# Reviewing nanobody designs against an actinomycete adenylate kinase

The target was adenylate kinase from Actinomycetota, an enzyme that interconverts adenine nucleotides. The site was a surface where a helix runs into an exposed loop, near the C-terminal end of the chain. The binder was a 124-residue nanobody, numbered sequentially along the chain rather than by an antibody scheme. All structures and outcomes here came from computation, not measurement.

Target sequence: MRIIILGAPGAGKGTQAQMLCEKFGIPQISTGAIFRENVAAGTELGKLAQGYIDEGRFVPDEITDALVRDRLHQDDTQDGFLLDGYPRTLAQVASLDEILLEQGHVVDIVLELVTDKDELVQRLLKRAEIEGRADDTADVISHRMDVYAEQTKPLSRVYEQRGILARVDGMGTVDEVQERLLEAIRSR

Starting nanobody: QVKLEESGGGSVQTGGSLRLTCAASGRLDNIILIGWFRQAPGKEREFVSGILWEVGRTGYADSVKGRFTISRDNAKNTVDLQMNSLKPEDTAIYYCAALSRRNLLQLNKKEPYWGQGTQVTVSS

In silico complex, binder last:
Amino acid sequence: MRIIILGAPGAGKGTQAQMLCEKFGIPQISTGAIFRENVAAGTELGKLAQGYIDEGRFVPDEITDALVRDRLHQDDTQDGFLLDGYPRTLAQVASLDEILLEQGHVVDIVLELVTDKDELVQRLLKRAEIEGRADDTADVISHRMDVYAEQTKPLSRVYEQRGILARVDGMGTVDEVQERLLEAIRSR
Amino acid sequence: QVKLEESGGGSVQTGGSLRLTCAASGRLDNIILIGWFRQAPGKEREFVSGILWEVGRTGYADSVKGRFTISRDNAKNTVDLQMNSLKPEDTAIYYCAALSRRNLLQLNKKEPYWGQGTQVTVSS
Repeated sequence: MRIIILGAPGAGKGTQAQMLCEKFGIPQISTGAIFRENVAAGTELGKLAQGYIDEGRFVPDEITDALVRDRLHQDDTQDGFLLDGYPRTLAQVASLDEILLEQGHVVDIVLELVTDKDELVQRLLKRAEIEGRADDTADVISHRMDVYAEQTKPLSRVYEQRGILARVDGMGTVDEVQERLLEAIRSR
Repeated sequence: QVKLEESGGGSVQTGGSLRLTCAASGRLDNIILIGWFRQAPGKEREFVSGILWEVGRTGYADSVKGRFTISRDNAKNTVDLQMNSLKPEDTAIYYCAALSRRNLLQLNKKEPYWGQGTQVTVSS
């Protein structure tokens, strides 16, 4: 089972993804974890990516795609995975298609957690207070959500046109949202 | 269901070319991928090339990149594999395969629809 999960910051995406991965016995793959693993291992790609991050520069798609390609060729991903945080652009959608096709694989389903912007802003403000982040204001959080929505809209549209997108209500308890995600997978 | 019929196999010398054709018929409305796999004697079946059916994006195994070209004809519902610069290592039975959305999501064991296969033999 090869899954992409989409969701705005603070939507509970990470918790839901972990629970799905445990249930299906598949690895959760995030670009953040891939970067950290490659940096820790001292790989050539990890050094290149870290160089951009240290200079405050955006990591080019070529490097991100190469890291994802390397990760998806490892043995533990051959029977499935859940991708979190990739793809984030239409170019990365095309790159992911190519990476999977090199192995005769496809994405099975894209799960999009749909959330209420106002409620999510309040959740993030509460978390920022607990963590002591004074810079996170309602306006900053709201702007980040608008940016996320605009960046994700084209991806959702492409996967919807392919007939593999499932939009799932991300509001409610962890267990309620998880059950909706499982039902979306079963009904496909 | 989906029915796949391969044609175009045969024998050639090293450096030669062959064109395989896969004719698809039946219910194609849920097909995600049509492509080619091959199985050499004593080896496991391996992916060669495929097309994401509705998107039209093509993909190739590393061992055939630059030598093989996959294409489709929507009017005939055929998928062709042009094989150039053939090597003895390309000797195998070539199978057309189709992967449907239903096959991806209904079973723990995903089974593509398979053709009967066509032999390709490359001699030195």

In the starting model, binder I32, L33 and L104 gathered around target V106, while binder F47 and L52 lay against the helix carrying target L101. Binder R57, K65 and K110 formed salt bridges with target D97, E102 and D108, respectively. Each design was made from, and compared with, the best one so far, called the parent.

## 1. V55S+R57G+L99I

V55S+R57G+L99I scored far below the starting nanobody, which remained the parent. Binder V55 had rested on target R162, binder R57 had contacted target A94 and D97, and binder L99 had only grazed target V106. The variant could not be placed reliably. Losing the salt bridge to target D97 was a plausible cause, but no substitution was tested alone.

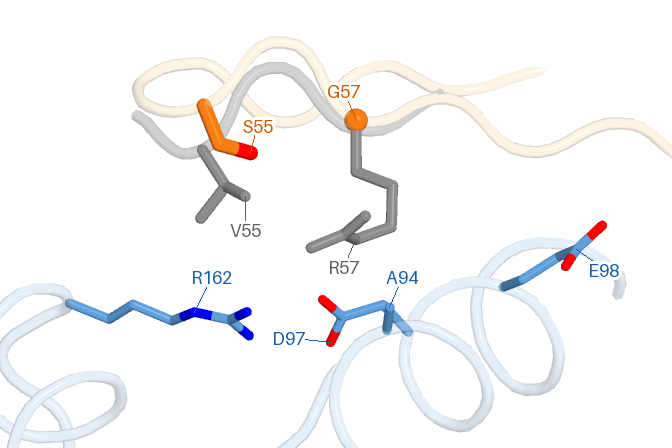
R57G and V55S laid onto the parent's pose near target A94, D97, E98 and R162, with old side chains gray, new ones orange and target residues blue. Dashes in these pictures mark polar contacts in a single prediction; some don't hold up in repeat predictions, and the text doesn't count them.

## 2. R101S+K110R

R101S+K110R was expected to enhance affinity and became the parent. In CDR3, serine gave up the hydrogen bonds from binder R101 to the backbone of target R162 and G163. Binder R110 kept the salt bridge to target D108, added packing and a backbone hydrogen bond there, and avoided the lysine's close approach to target R2. Arginine's broader charged group may have suited this spot, though the two effects were not separated.

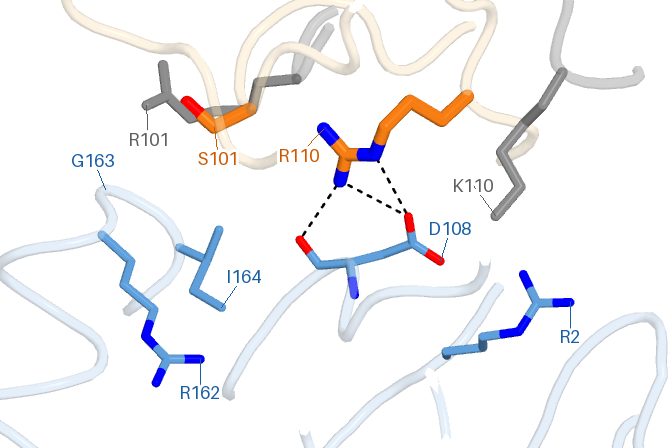
R101S and K110R with target R2, D108, R162, G163 and I164.

## 3. L99R

L99R was predicted to bind better and was carried forward. Like the leucine, binder R99 packed on target V106, but it also formed a salt bridge with target D108, which may have outweighed its proximity to positively charged target R2. Binder L104 and L105 picked up contacts with target I185 and F24, respectively.

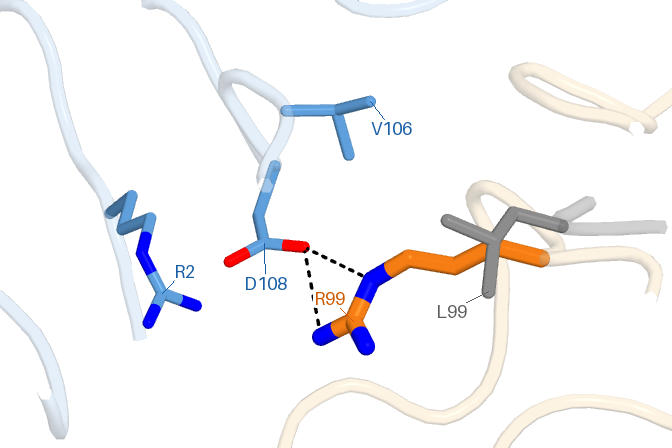
L99R with target R2, V106 and D108.

## 4. T58F

T58F scored below the parent and was dropped. Both side chains at this CDR2 position only brushed target L101, so the ring added no useful packing. Binder R99 also lost contact with target V106, perhaps through an indirect shift.

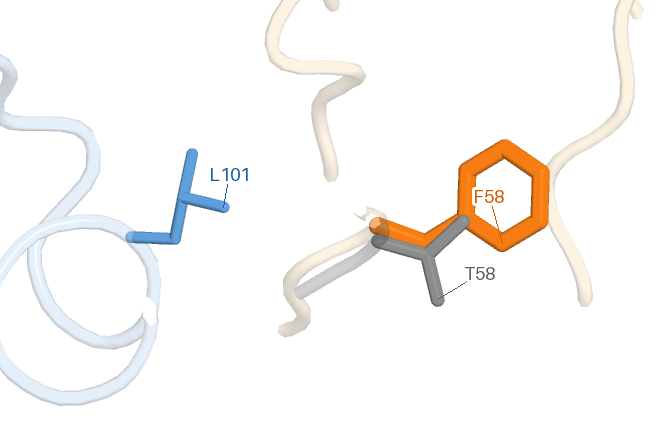
T58F beside target L101.

## 5. S101D

S101D was expected to be a much weaker binder, with no dependable pose. Binder S101 had sat lightly against target G163, I164 and R188. A carboxylate might have been poorly accommodated near backbone carbonyls and a hydrophobic side chain, but the contacts did not establish a cause.

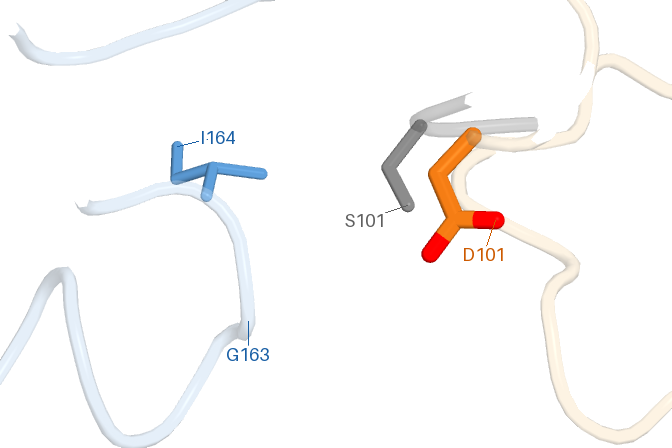
S101D near target G163 and I164.

## 6. G50F

With G50F, predicted binding was far worse and the complex could not be modelled with confidence. Binder G50, at the base of CDR2, had made marginal contact with target L101. The absence of a side chain may have been what let the target helix approach.

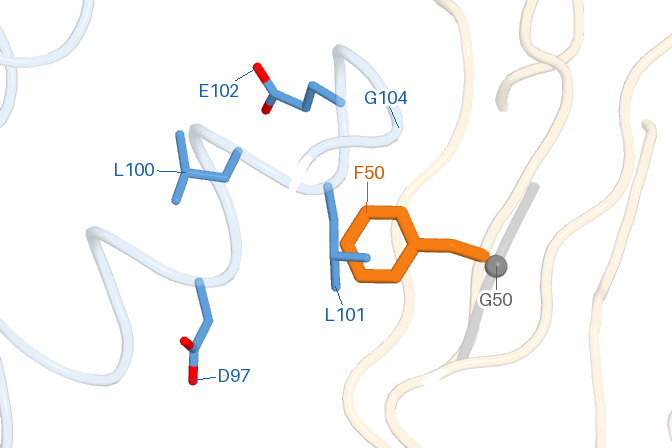
G50F laid onto the parent's pose near target D97, L100, L101, E102 and G104.

## 7. L52W

L52W also scored far below the parent and yielded no reliable pose. Binder L52 had fitted against target D97 and L101, a turn apart on the helix. Tryptophan kept the hydrophobic character, so its size or rigid shape was the likelier problem.

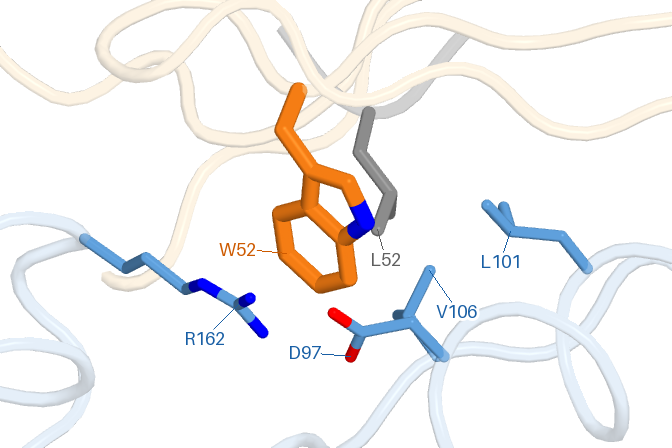
L52W with target D97, L101, V106 and R162.

## 8. L33I+E54D+S101Y

L33I+E54D+S101Y was expected to reduce affinity sharply and was discarded. Binder L33 had packed on target V106 and binder E54 on target R162, while binder S101 had only skimmed the surface. With no trustworthy pose, the effects of altered branching, a shorter acid and a bulky ring could not be distinguished.

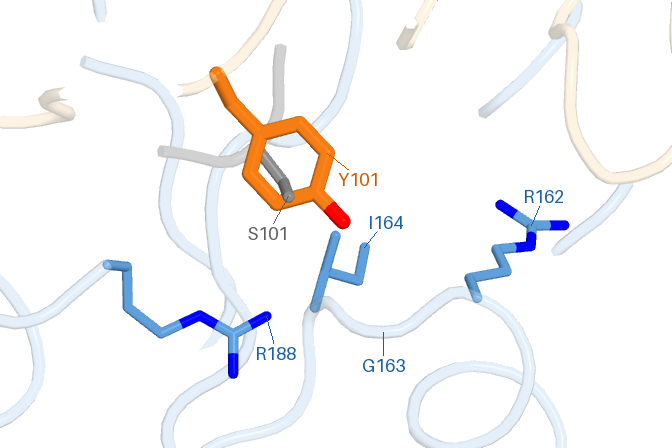
S101Y near target R162, G163, I164 and R188.

## 9. L33M

L33M scored above the parent and replaced it. By this stage binder L33, in CDR1, packed only on target V106, whereas methionine reached both target V106 and L101. Its longer, flexible chain probably spanned the two hydrophobic residues more easily.

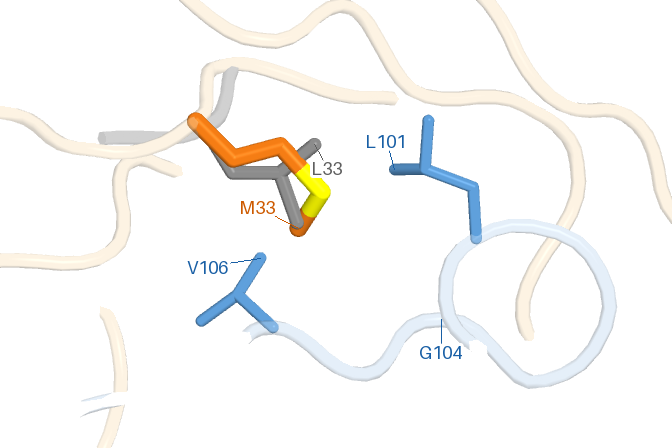
L33M with target L101, G104 and V106.

## 10. I32L+E54F

I32L+E54F scored about level with the parent, which was kept. Binder L32 made the same contacts with target V106 and I164 as the isoleucine. Binder F54 retained packing on target R162 and added target Q161, while binder V55 lost its contact with target R162. The changes appeared to redistribute packing without a net benefit.

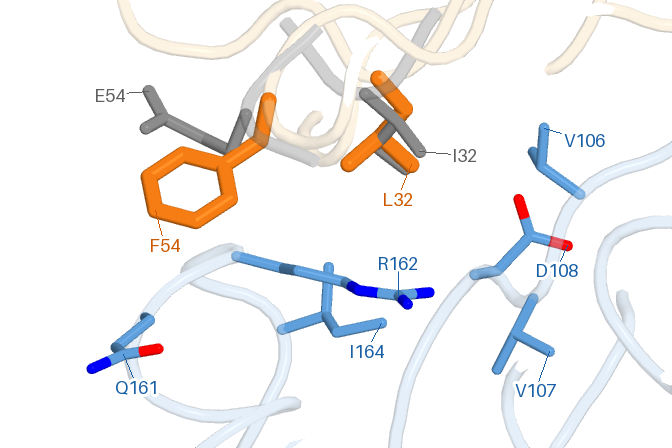
I32L and E54F with target V106, Q161, R162 and I164.

## 11. I32L+E54F+V55D

I32L+E54F+V55D was expected to be a stronger binder, and all three substitutions entered the parent. Only V55D distinguished it from design 10, which pointed to the aspartate, at least in this background. Its own contacts did not explain the gain: binder D55 gave up the valine's packing on target R162 and lay near like-charged target D97.

The benefit may have come through neighboring binder R57, which gained a salt bridge to target E98 and a hydrogen bond to the backbone of target A94. Binder L32 and F54 kept their predecessors' contacts, while the salt bridges from binder K65 and R99 disappeared.

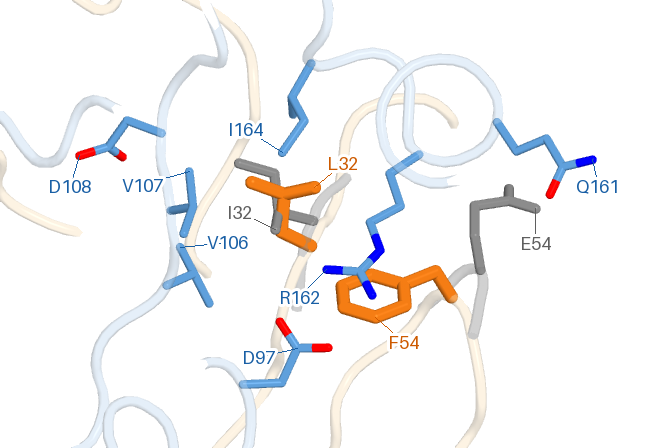
I32L and E54F with target D97, V106, Q161, R162 and I164.

## 12. R99Y+L105I

R99Y+L105I left predicted affinity essentially unchanged and was not adopted. Binder Y99 still packed on target V106, but lost the arginine's contact with target H105 and its hydrogen bond to the backbone of target G104. Removing the positive charge near target R2 may have compensated. Binder I105 stayed on target F24 and I185, exchanging target R186 for M1.

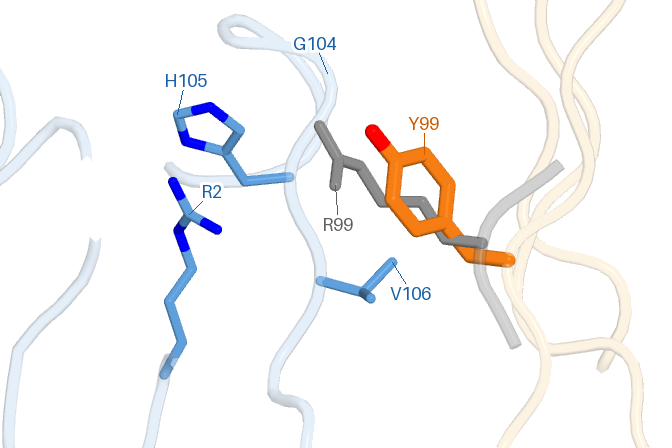
R99Y with target R2, G104, H105 and V106.

## 13. L52N+R99K+R102V

L52N+R99K+R102V was predicted to bind far worse. Binder N52 no longer packed firmly on target D97 and L101, and nearby binder R57 lost its hold on target A94 and D97. Binder K99 preserved the contacts with target G104 and V106, but binder V102 lost the arginine's interactions with target S187 and R188. Either flank of the interface could have accounted for the decline.

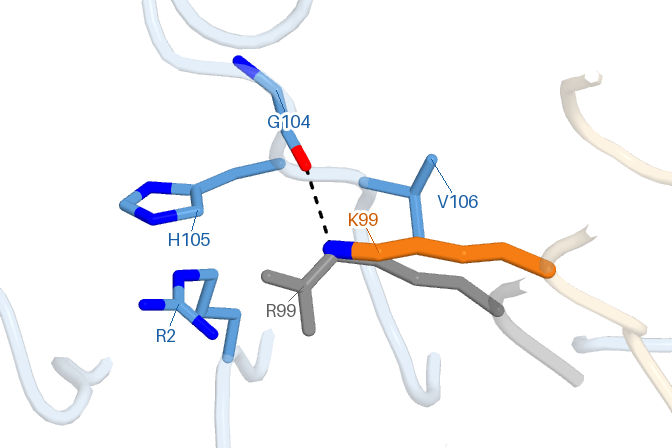
R99K with target R2, G104, H105 and V106.

## 14. L104I

L104I scored much the same as the parent, which stayed in place. Binder L104 had packed against target M1, I109, I185 and R188 and shared a backbone hydrogen bond with the last. Isoleucine made no persistent target contact. The contacts did not explain the neutral result, which suggested that this part of CDR3 mattered less than it appeared to.

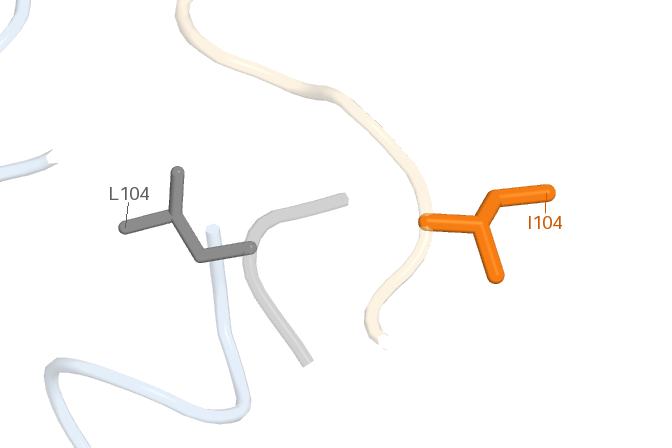
L104I with the parent laid onto the new pose and no target residue close enough to be drawn.

## 15. R57S+R102Y

R57S+R102Y was expected to reduce affinity and was set aside. Binder S57 was too short and uncharged to keep the links to target A94, D97 and E98. Binder Y102 lost the contacts with target S187 and R188. Both arginines went together, so their individual contributions remained unknown.

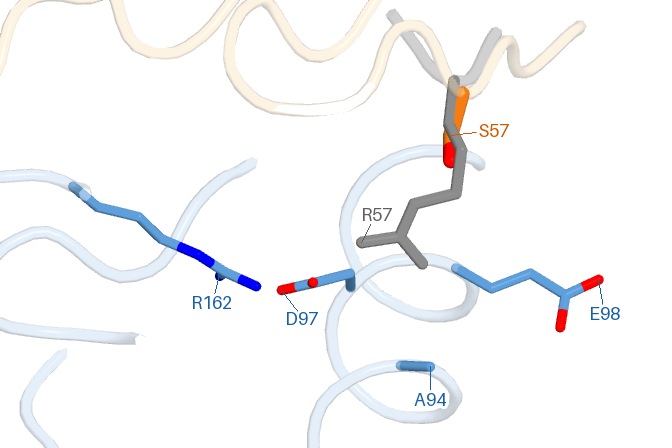
R57S with target A94, D97, E98 and R162.

## 16. R57Q+G59K+R110N

R57Q+G59K+R110N scored far below the parent. Binder K59 made new salt bridges to target E98 and E102, where glycine had contributed little. However, binder Q57 only grazed target D97 and E98, and binder N110 traded the salt bridge with target D108 for contacts with target R2 and D79. The new charge pairs apparently did not make up for the lost ones.

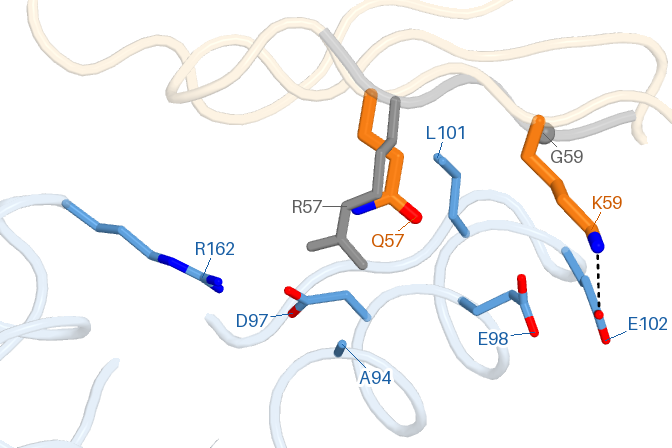
R57Q and G59K with target A94, D97, E98, L101, E102 and R162.

## 17. R57V+S101T

R57V+S101T was expected to be a weaker binder and was not retained. Binder V57 packed on target D97 but could form neither the salt bridges nor the hydrogen bond. Binder T101 added packing on target I164, and binder D55 and K65 gained salt bridges with target R162 and E102, respectively. The arginine's loss again seemed a likely cost, although it was not isolated.

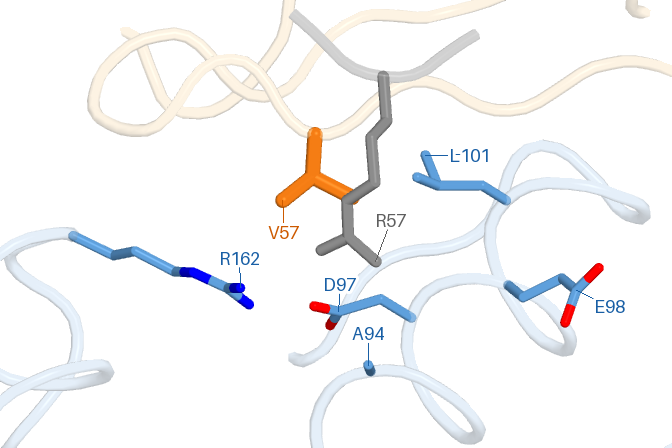
R57V with target A94, D97, E98, L101 and R162.

## 18. G50D

G50D was predicted to bind much worse, and no convincing pose emerged. The substitution put a charged side chain where binder G50 had just met hydrophobic target L101. Taken with G50F, this suggested too little room for either a ring or an acid.

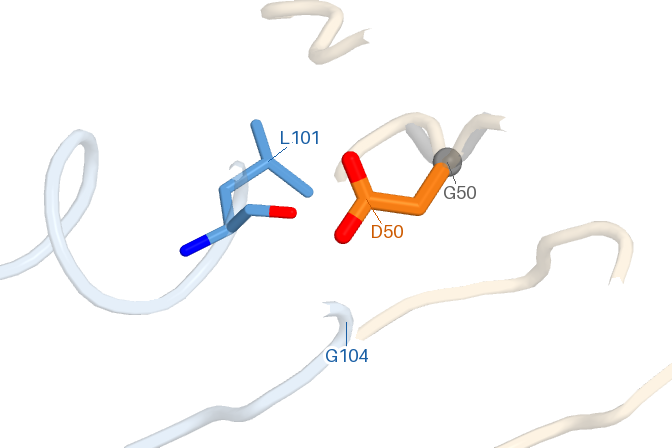
G50D laid onto the parent's pose near target L101 and G104.

## The best design and what the predictions favor

Design 11 was the best overall, carrying I32L+L33M+E54F+V55D+L99R+R101S+K110R. It scored far above the starting nanobody, and its interface was modelled with confidence.

Final nanobody: QVKLEESGGGSVQTGGSLRLTCAASGRLDNILMIGWFRQAPGKEREFVSGILWFDGRTGYADSVKGRFTISRDNAKNTVDLQMNSLKPEDTAIYYCAARSSRNLLQLNKREPYWGQGTQVTVSS

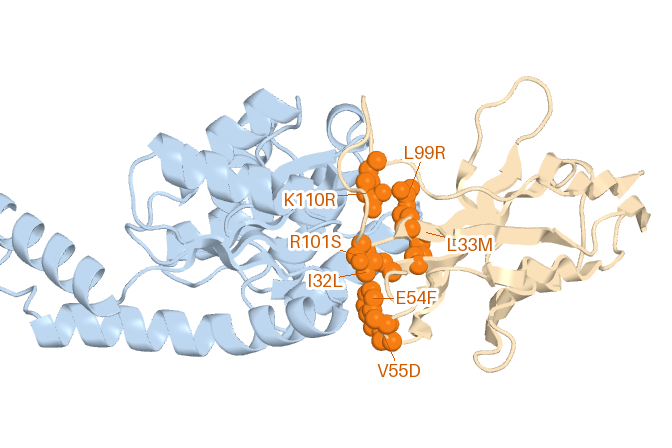
The final complex, with the target pale blue, the binder pale orange and side chains that differ from the start as orange spheres.

The predictions favored a closely fitted hydrophobic center over target L101, V106 and I164, supplied by binder L32, M33, F47 and L52. Methionine at binder position 33 and arginine at 99, lying along the target loop from G104 to V106, each helped as single substitutions. Contacts from binder L104 to the target's C-terminal region appeared less essential.

Around that center, the models favored long, positive side chains: binder R57 facing target D97 and E98, and binder R110 facing target D108. Every design lacking binder R57 scored lower, though each carried other substitutions too. Aspartate at binder position 55 was favored alongside L32 and F54.

The predictions argued against a ring or an acid in place of binder G50, tryptophan at binder position 52, phenylalanine at 58 and aspartate at 101, where serine was the best-supported choice. They favored preserving the close fit to the target helix and the arginine salt bridges on either side over adding bulk.